The target is an MmcQ/YjbR family DNA-binding protein: MNAKDFRRIALRMEGAEEGSHMGAVDFRVGGRIFATLAHEKEGYGNLMLTPEQQAAFVAELPEVFLPVHGGWGKNGATHVRLAIVTEDVLEGALRTAWKLRIEKSSKTGKKVSMKKGGLRKARTRQKPMMDCLP

The starting binder is a 120-residue nanobody: DVQLVESGGGLVQPGGSLRLSCAASGDISGISFMGWYRQAPGKQRELVATINEQGGALYADSVKGRFTISRDNAKNTVYLQMNSLRPEDTAVYYCNAIKLLGGIKPTRYWGQGTLVTVSS

Predicted starting complex, target first:
Amino acid sequence: MNAKDFRRIALRMEGAEEGSHMGAVDFRVGGRIFATLAHEKEGYGNLMLTPEQQAAFVAELPEVFLPVHGGWGKNGATHVRLAIVTEDVLEGALRTAWKLRIEKSSKTGKKVSMKKGGLRKARTRQKPMMDCLP
Amino acid sequence: DVQLVESGGGLVQPGGSLRLSCAASGDISGISFMGWYRQAPGKQRELVATINEQGGALYADSVKGRFTISRDNAKNTVYLQMNSLRPEDTAVYYCNAIKLLGGIKPTRYWGQGTLVTVSS
Repeated sequence: MNAKDFRRIALRMEGAEEGSHMGAVDFRVGGRIFATLAHEKEGYGNLMLTPEQQAAFVAELPEVFLPVHGGWGKNGATHVRLAIVTEDVLEGALRTAWKLRIEKSSKTGKKVSMKKGGLRKARTRQKPMMDCLP
Repeated sequence: DVQLVESGGGLVQPGGSLRLSCAASGDISGISFMGWYRQAPGKQRELVATINEQGGALYADSVKGRFTISRDNAKNTVYLQMNSLRPEDTAVYYCNAIKLLGGIKPTRYWGQGTLVTVSS
């Protein structure tokens, strides 16, 4: 896979938004970064995981996952080898990083209710996939 | 279940070549990676090479430029071409298959191993 595929799959996560930090593409949910392309030139996508999640990923699939070098890696930041990773593995890994950010948001408060305003002006942006609950 | 059958091991002189084969059979749907590990006497099993469904490959640094992994998806077979063999390549070579079902937690399958001896 490549950086374009990483981007495509990261943006499948509910509420995911693309941003930039220090000149590198990042992916955010609720304003928190769960993934980046800061090491794209080395052939990596990056996941913001806990040290425990990183250890499990690296132990289970060392062919695909390795720690980021230095202090970022000690805090759980994890490379994905884009050349070898498959779509199913990448989606599962991105979902894990995304869930971590969603779960931390839940610790500080309730899940934000979906806003649907039929007569409201375009002050609130609505995502195409979040228009109504059945 | 997945069964892996290795072949192609043997005795070869330094600088020689061998080609290992590993055929997968059984419940082979969902195999994401196939590859080779090796274990020398008194050492831990180490990755040699792995290949995904799309032909993306990863090699240990110790074998880059000498070994080539390839696969035949129609036969569910992976090959390891080993060139410029050295005595330190002497090991039991194990075929490995990795099945992923909806996540990153793998089920790993191992062949019986095939002995490669590089000696003058």

The site centers on two target loops, L61 to V64 and A83 to T86, with target F57 and E60 on an adjoining helix and target R81 on a strand. Binder F33, T50, N52 and L58 gather around target I84, framework Y37 hydrogen-bonds to target E63, and CDR3 lies along the helix and the first loop. Numbering runs sequentially along each chain rather than by an antibody scheme, and residues belong to the binder unless assigned to the target. All structures and outcomes here are computed, and none has been confirmed by experiment. Each mutant is built on and compared with the template, meaning the best design so far.

The first replacement is F33Y in CDR1, where the phenylalanine rests against target V64 and I84. As a variant of the template, F33Y is predicted to be a stronger binder. The tyrosine keeps both contacts, adds target T86, and hydrogen-bonds to the backbone of target I84 and T86. Its hydroxyl probably anchors a ring that already fits this loop. F33Y is carried forward.

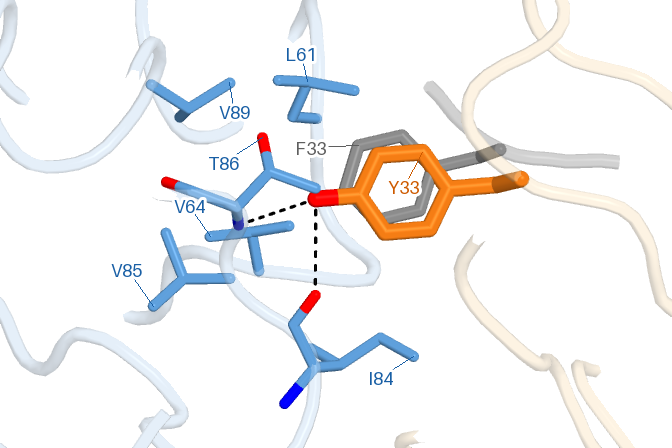
F33Y beside target V64, I84 and T86, with the old side chain in gray, the new one in orange and target residues in blue. The close-ups each come from a single predicted structure, whose polar contacts are dashed; only those that persist from model to model count as bonds in the text.

L58P replaces a CDR2 leucine that lies against target R81 and I84. For this mutant, we'd expect binding to be far weaker than the template's. No reliable bound arrangement emerges. Proline removes both the leucine's reach and a backbone NH, so it may distort this stretch of CDR2 as well as cost packing.

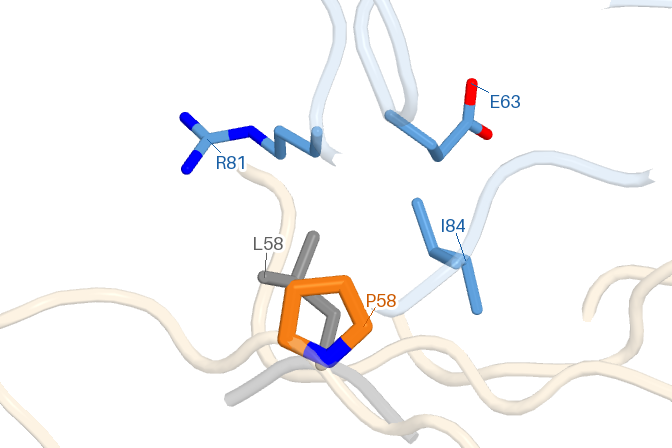
L58P with target E63, R81 and I84.

P106T changes a CDR3 proline in contact with target E60 and L61. The predicted consequence is greatly strengthened binding. T106 keeps that packing and hydrogen-bonds to target E60 through both backbone and side chain. I104 also gains contact with target E60, while it and L100 leave target L61. A likely reason for the gain is that threonine offers hydrogen-bond donors, including a backbone NH, where proline has none. P106T joins the template.

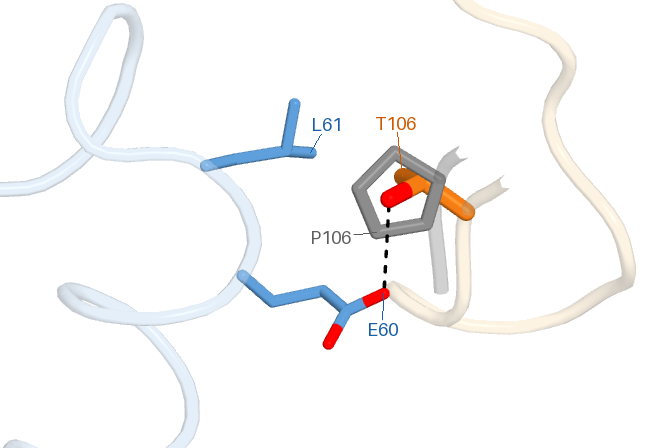
P106T with target E60 and L61.

R108P replaces the CDR3 arginine that forms a salt bridge with target E63 and a hydrogen bond to the backbone of target E60. The mutant shows much poorer modelled binding. P108 makes no consistent contact, T50 loses target E63 and I104 loses target E60, although L47 now meets target E63. Losing a long, positive donor beside two glutamates plausibly explains the drop, and proline may also strain the loop.

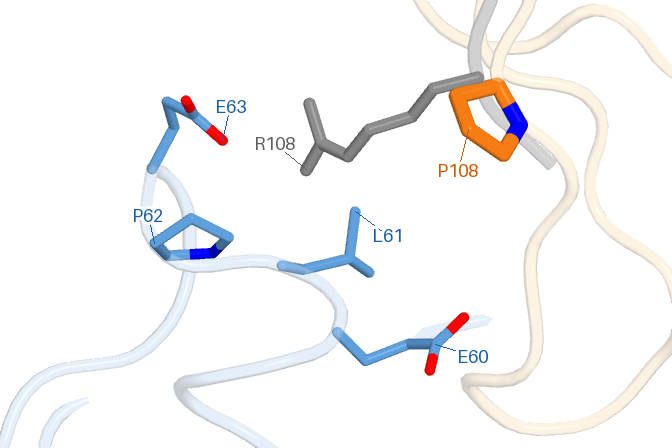
R108P with target residues E60 to E63.

I51M/I104L/T106V spans CDR2 and CDR3. I51 only grazes target I84, I104 sits against target F57, E60 and F65, and T106 holds its two hydrogen bonds to target E60. With these replacements, the binder is predicted to roughly match the template, which is retained. M51 stays peripheral, L104 contacts target F57 and V89, and T50 loses target E63. V106 keeps the packing and the backbone hydrogen bond, suggesting that the benefit of P106T owes more to the backbone than to the hydroxyl.

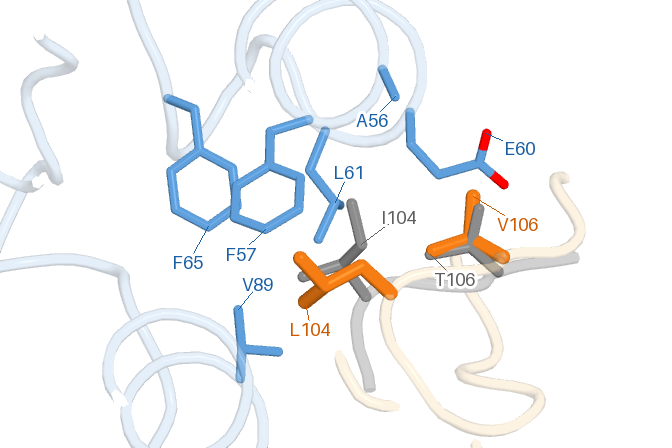
I104L and T106V with target F57, E60, L61, F65 and V89.

T50D alters a CDR2 threonine tucked against target E63 and I84. This variant is computed to be a far weaker binder than the template, and it cannot be placed on the target with confidence. Aspartate probably suffers twice here, being repelled by the glutamate and partly shielded from water by the isoleucine.

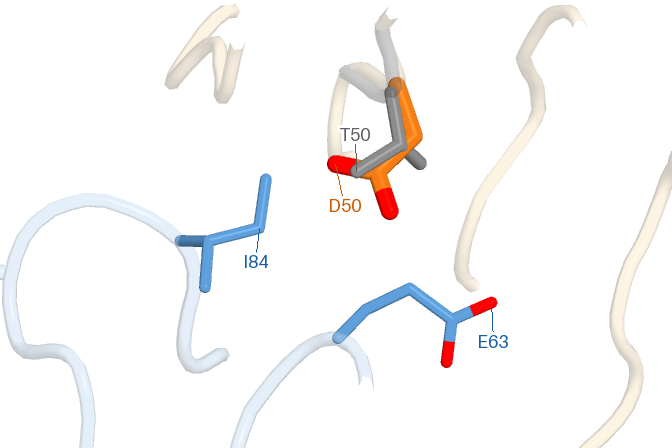
T50D laid onto the template's pose, with target E63 and I84.

Y33Q/N52Y/I104Q touches all three CDRs. Y33 packs and hydrogen-bonds along the target I84 loop, N52 bonds to the backbone of target I84 and contacts target T86, and I104 meets target F57, E60 and F65. We'd expect binding to be far weaker than the template's. The complex is too uncertain to assign new contacts. Two packing residues become polar while a small polar one becomes bulky, and any of the three could contribute.

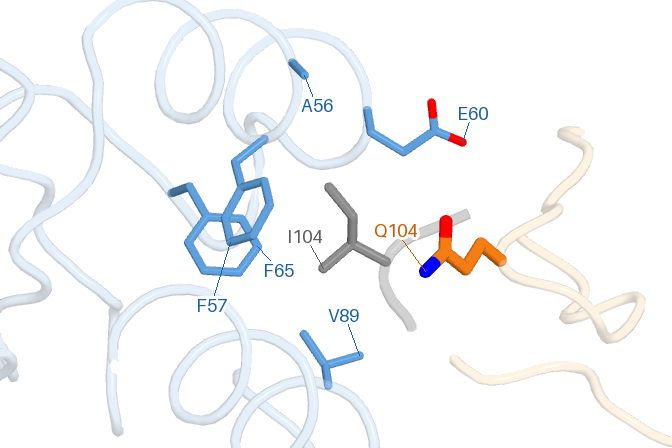
I104Q laid onto the template's pose, with target F57, E60 and F65.

T50D/I51T/G56P lies wholly in CDR2. T50 contacts target E63 and I84, while I51 brushes target I84 and G56 skims target A83 and I84. The computed consequence is severely weakened binding, with no dependable docking. T50D does comparable damage alone, so this mutant says little about the other two replacements.

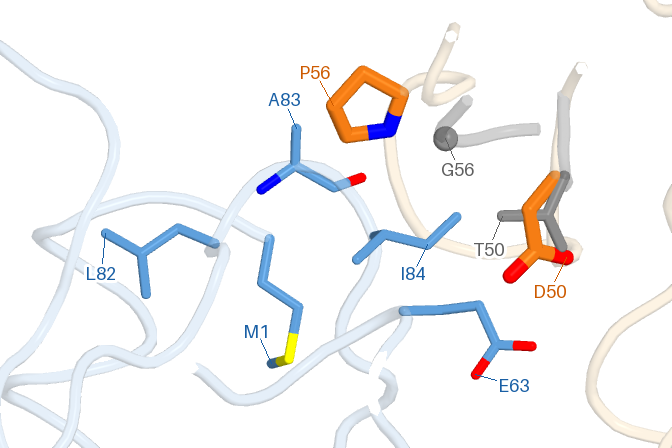
G56P and T50D laid onto the template's pose, with target E63, A83 and I84.

N52G/G56Y/N96S replaces the asparagine bonded to the backbone of target I84, the glycine near target A83, and a CDR3 asparagine that scarcely reaches target E63. The mutant shows poorer predicted binding. G52 loses the hydrogen bond, Y56 leans on target A83, and S96 has no lasting contact. Y33 trades packing against target V64 and T86 for target L61, while L47 gains target E63 and L100 gains target T86. The added contacts apparently fail to offset a looser hold on the target I84 loop, though no single replacement is isolated.

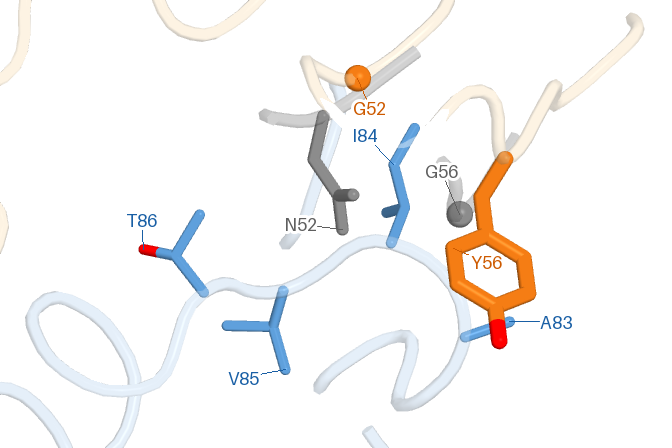
N52G and G56Y with target residues A83 to T86.

N52D/I98Y/K105T changes the same N52 along with two CDR3 residues: I98, which contacts target L61, and K105, at the fringe of target E60. With these in place, the binder is predicted to underperform the template by a wide margin, and no clear binding mode appears. Aspartate cannot donate a hydrogen bond as asparagine does, and tyrosine may crowd target L61, but their effects cannot be separated.

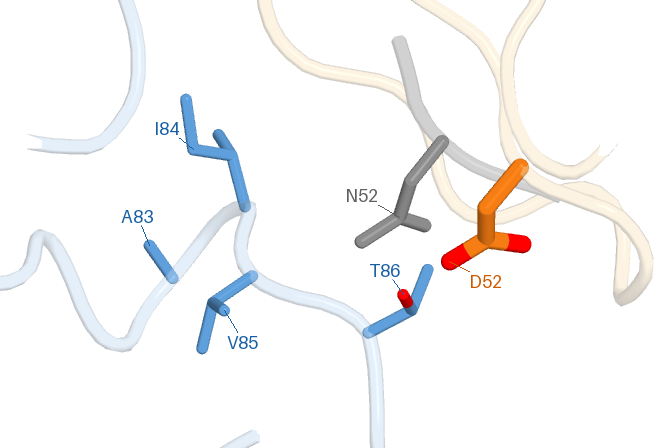
N52D with target residues A83 to T86.

A57T/L100V/G103V works at the edges of the site. A57 in CDR2 grazes target A83 and I84, while in CDR3, L100 rests on target V89 and G103 just reaches it. This variant is predicted to be a stronger binder than the template. T57 remains marginal, V100 keeps target V89, V103 settles against target G92, and L47 gains target E63. A helix glycine leaves room for a neighboring side chain, so filling that space is a plausible source of the gain, although G103V is not tested alone. All three replacements enter the template.

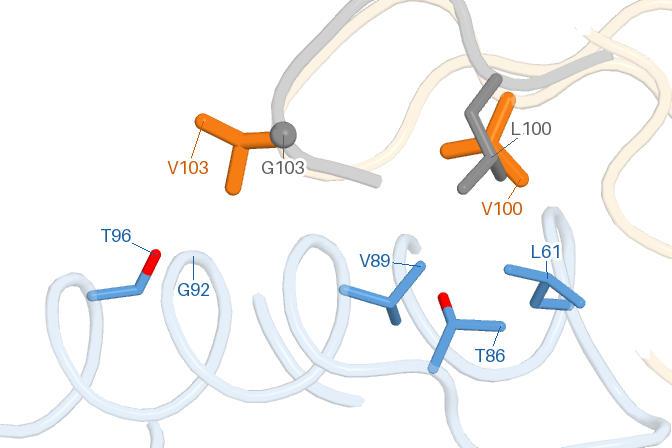
G103V and L100V with target V89, G92 and T96.

I104V trims one carbon from the side chain facing target F57, E60 and F65. For this mutant, we'd expect binding on par with the template's. V104 contacts target A56 and F57, so a smaller aliphatic group seems sufficient while it still reaches that phenylalanine. The template keeps I104.

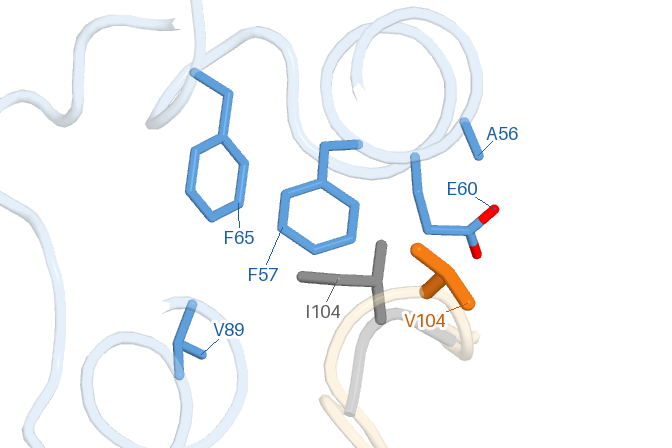
I104V with target A56, F57, E60 and F65.

I104T/T106V/R108K alters three CDR3 contacts: I104 against the target's F57 patch, T106 bonded to target E60, and R108 bridging to target E63. The mutant shows poorer computed binding. T104 touches target A56 and F57, and V106 retains its packing but makes neither hydrogen bond. K108 still bonds to the backbone of target E60 but lacks the salt bridge. Since T106V is tolerated in another combination, suspicion falls on the shorter cation, the more polar residue at 104, or the three acting together.

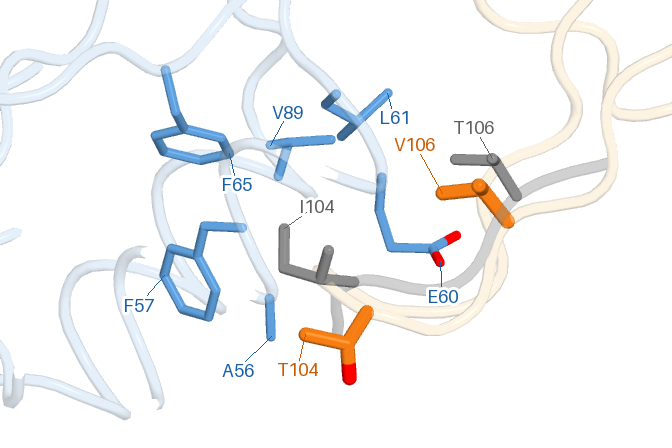
I104T and T106V with target A56, F57, E60 and L61.

Y33D/N52F/Q54H replaces both residues that hydrogen-bond to the backbone of target I84, plus Q54 in CDR2, which lightly touches target M1 and V85 to E87. With these in place, the binder is expected to fall far short of the template. It docks differently, with D33 forming salt bridges to target R95 and K99, F52 lying against target W98, K99 and I102, and H54 finding no stable partner. Removing both anchors probably releases the original loop, and the new contacts seem a poor substitute.

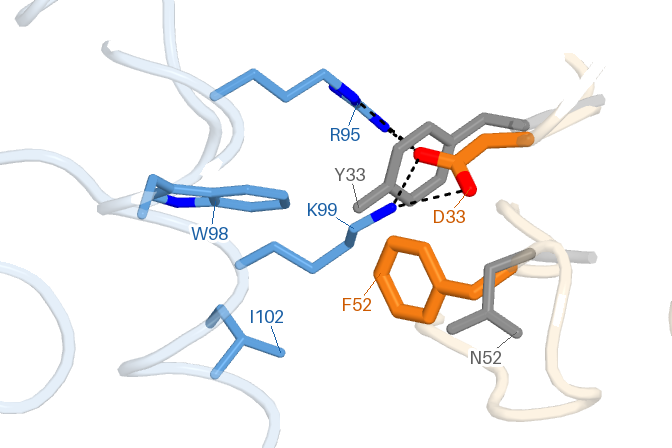
Y33D and N52F with target R95, W98, K99 and I102, the template laid onto the mutant's pose.

In L58Y/V103P/I104V, the outgoing leucine contacts target E63, R81 and I84, the valine target G92, and the isoleucine target F57, E60 and F65. This variant is predicted to be about as effective a binder as the template, and it is not carried forward. Y58 packs against target R81 and I84 and hydrogen-bonds to that arginine, while P103 and V104 keep their predecessors' partners. Y33 gains a hydrogen bond to target T86 but loses the one to the backbone of target I84. These positions appear to accept other shapes when most of the packing survives.

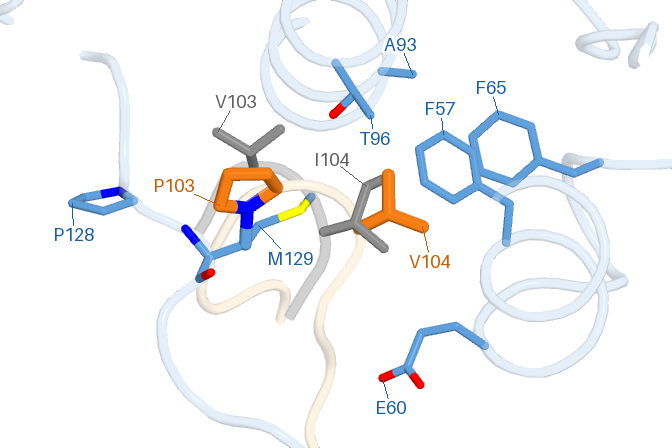
I104V and V103P with target F57, E60, F65, A93 and T96, the template laid onto the mutant's pose.

Y33L/T50A/K105F replaces the tyrosine bonded to the target I84 loop, the threonine against target I84 itself, and the lysine skirting target E60. We'd expect binding to be weaker than the template's. L33 retains only packing against target I84, A50 hardly reaches that residue, and F105 stays peripheral, although V100 gains target L61. The lost hydrogen bonds and thinner packing around target I84 are the likeliest causes.

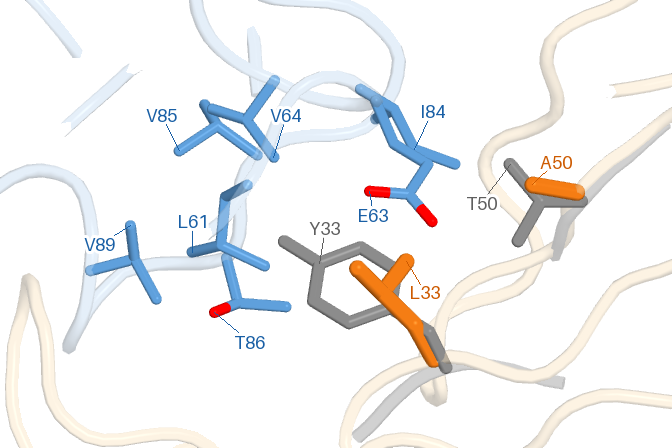
Y33L and T50A with target E63, V64, I84 and T86.

K105N changes only the CDR3 lysine that glances off target E60. The predicted consequence is essentially preserved binding. N105 is just as marginal, and I104 loses contact with target E60 at no evident cost. The charge at 105 seems to matter little despite the nearby glutamate. The template is unchanged.

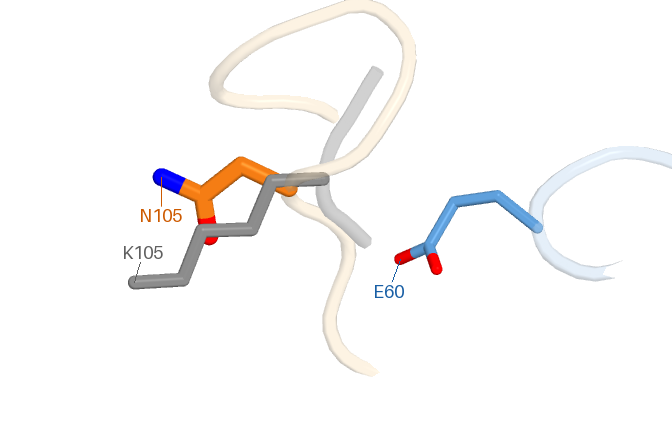
K105N with target E60.

N52Y replaces the CDR2 asparagine that contacts target I84 and T86 and hydrogen-bonds to the backbone of the former. The mutant shows far poorer modelled binding. Y52 touches both residues but loses the hydrogen bond, while L47 loses target E63 and T106 loses target L61. Packing apparently cannot stand in for the compact amide, and the distant losses suggest that the ring shifts the whole binder.

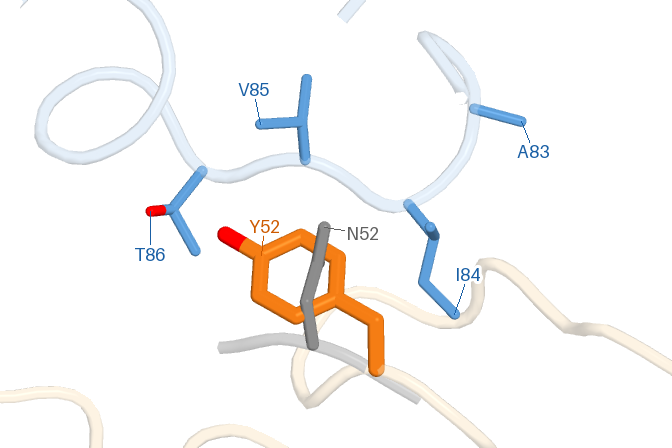
N52Y with target residues A83 to T86.

The best design overall is F33Y/A57T/L100V/G103V/P106T, predicted to bind far better than the start through a confidently modelled interface: DVQLVESGGGLVQPGGSLRLSCAASGDISGISYMGWYRQAPGKQRELVATINEQGGTLYADSVKGRFTISRDNAKNTVYLQMNSLRPEDTAVYYCNAIKVLGVIKTTRYWGQGTLVTVSS

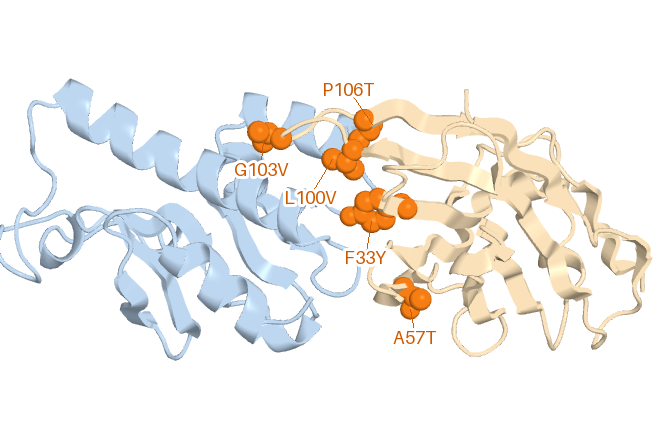
The final complex, with the target in pale blue, the binder in pale orange and the side chains that differ from the start as orange spheres.

The predictions favor a binder that grips the backbone of the target I84 loop while surrounding that isoleucine's side chain. That means tyrosine at 33, for both its ring and its hydroxyl, and asparagine at 52. Every mutant lacking N52 fares worse, though only N52Y isolates the position. A small, neutral threonine at 50 and a sizeable leucine or tyrosine at 58 complete the packing.

Around target E60 and E63, they favor hydrogen-bond donors: Y37, arginine at 108, and a residue with a free backbone NH at 106, such as threonine. Compact nonpolar side chains suit the helical surfaces, with valine at 100 against target V89, valine or proline at 103 over target G92, and isoleucine, valine or leucine at 104 against target F57. Position 105 appears to offer some freedom. The replacements to avoid are aspartate at 50, proline at 58, 106 or 108, a bulky ring at 52, and any that give up the hydrogen bonds from 33 and 52 in exchange for packing alone.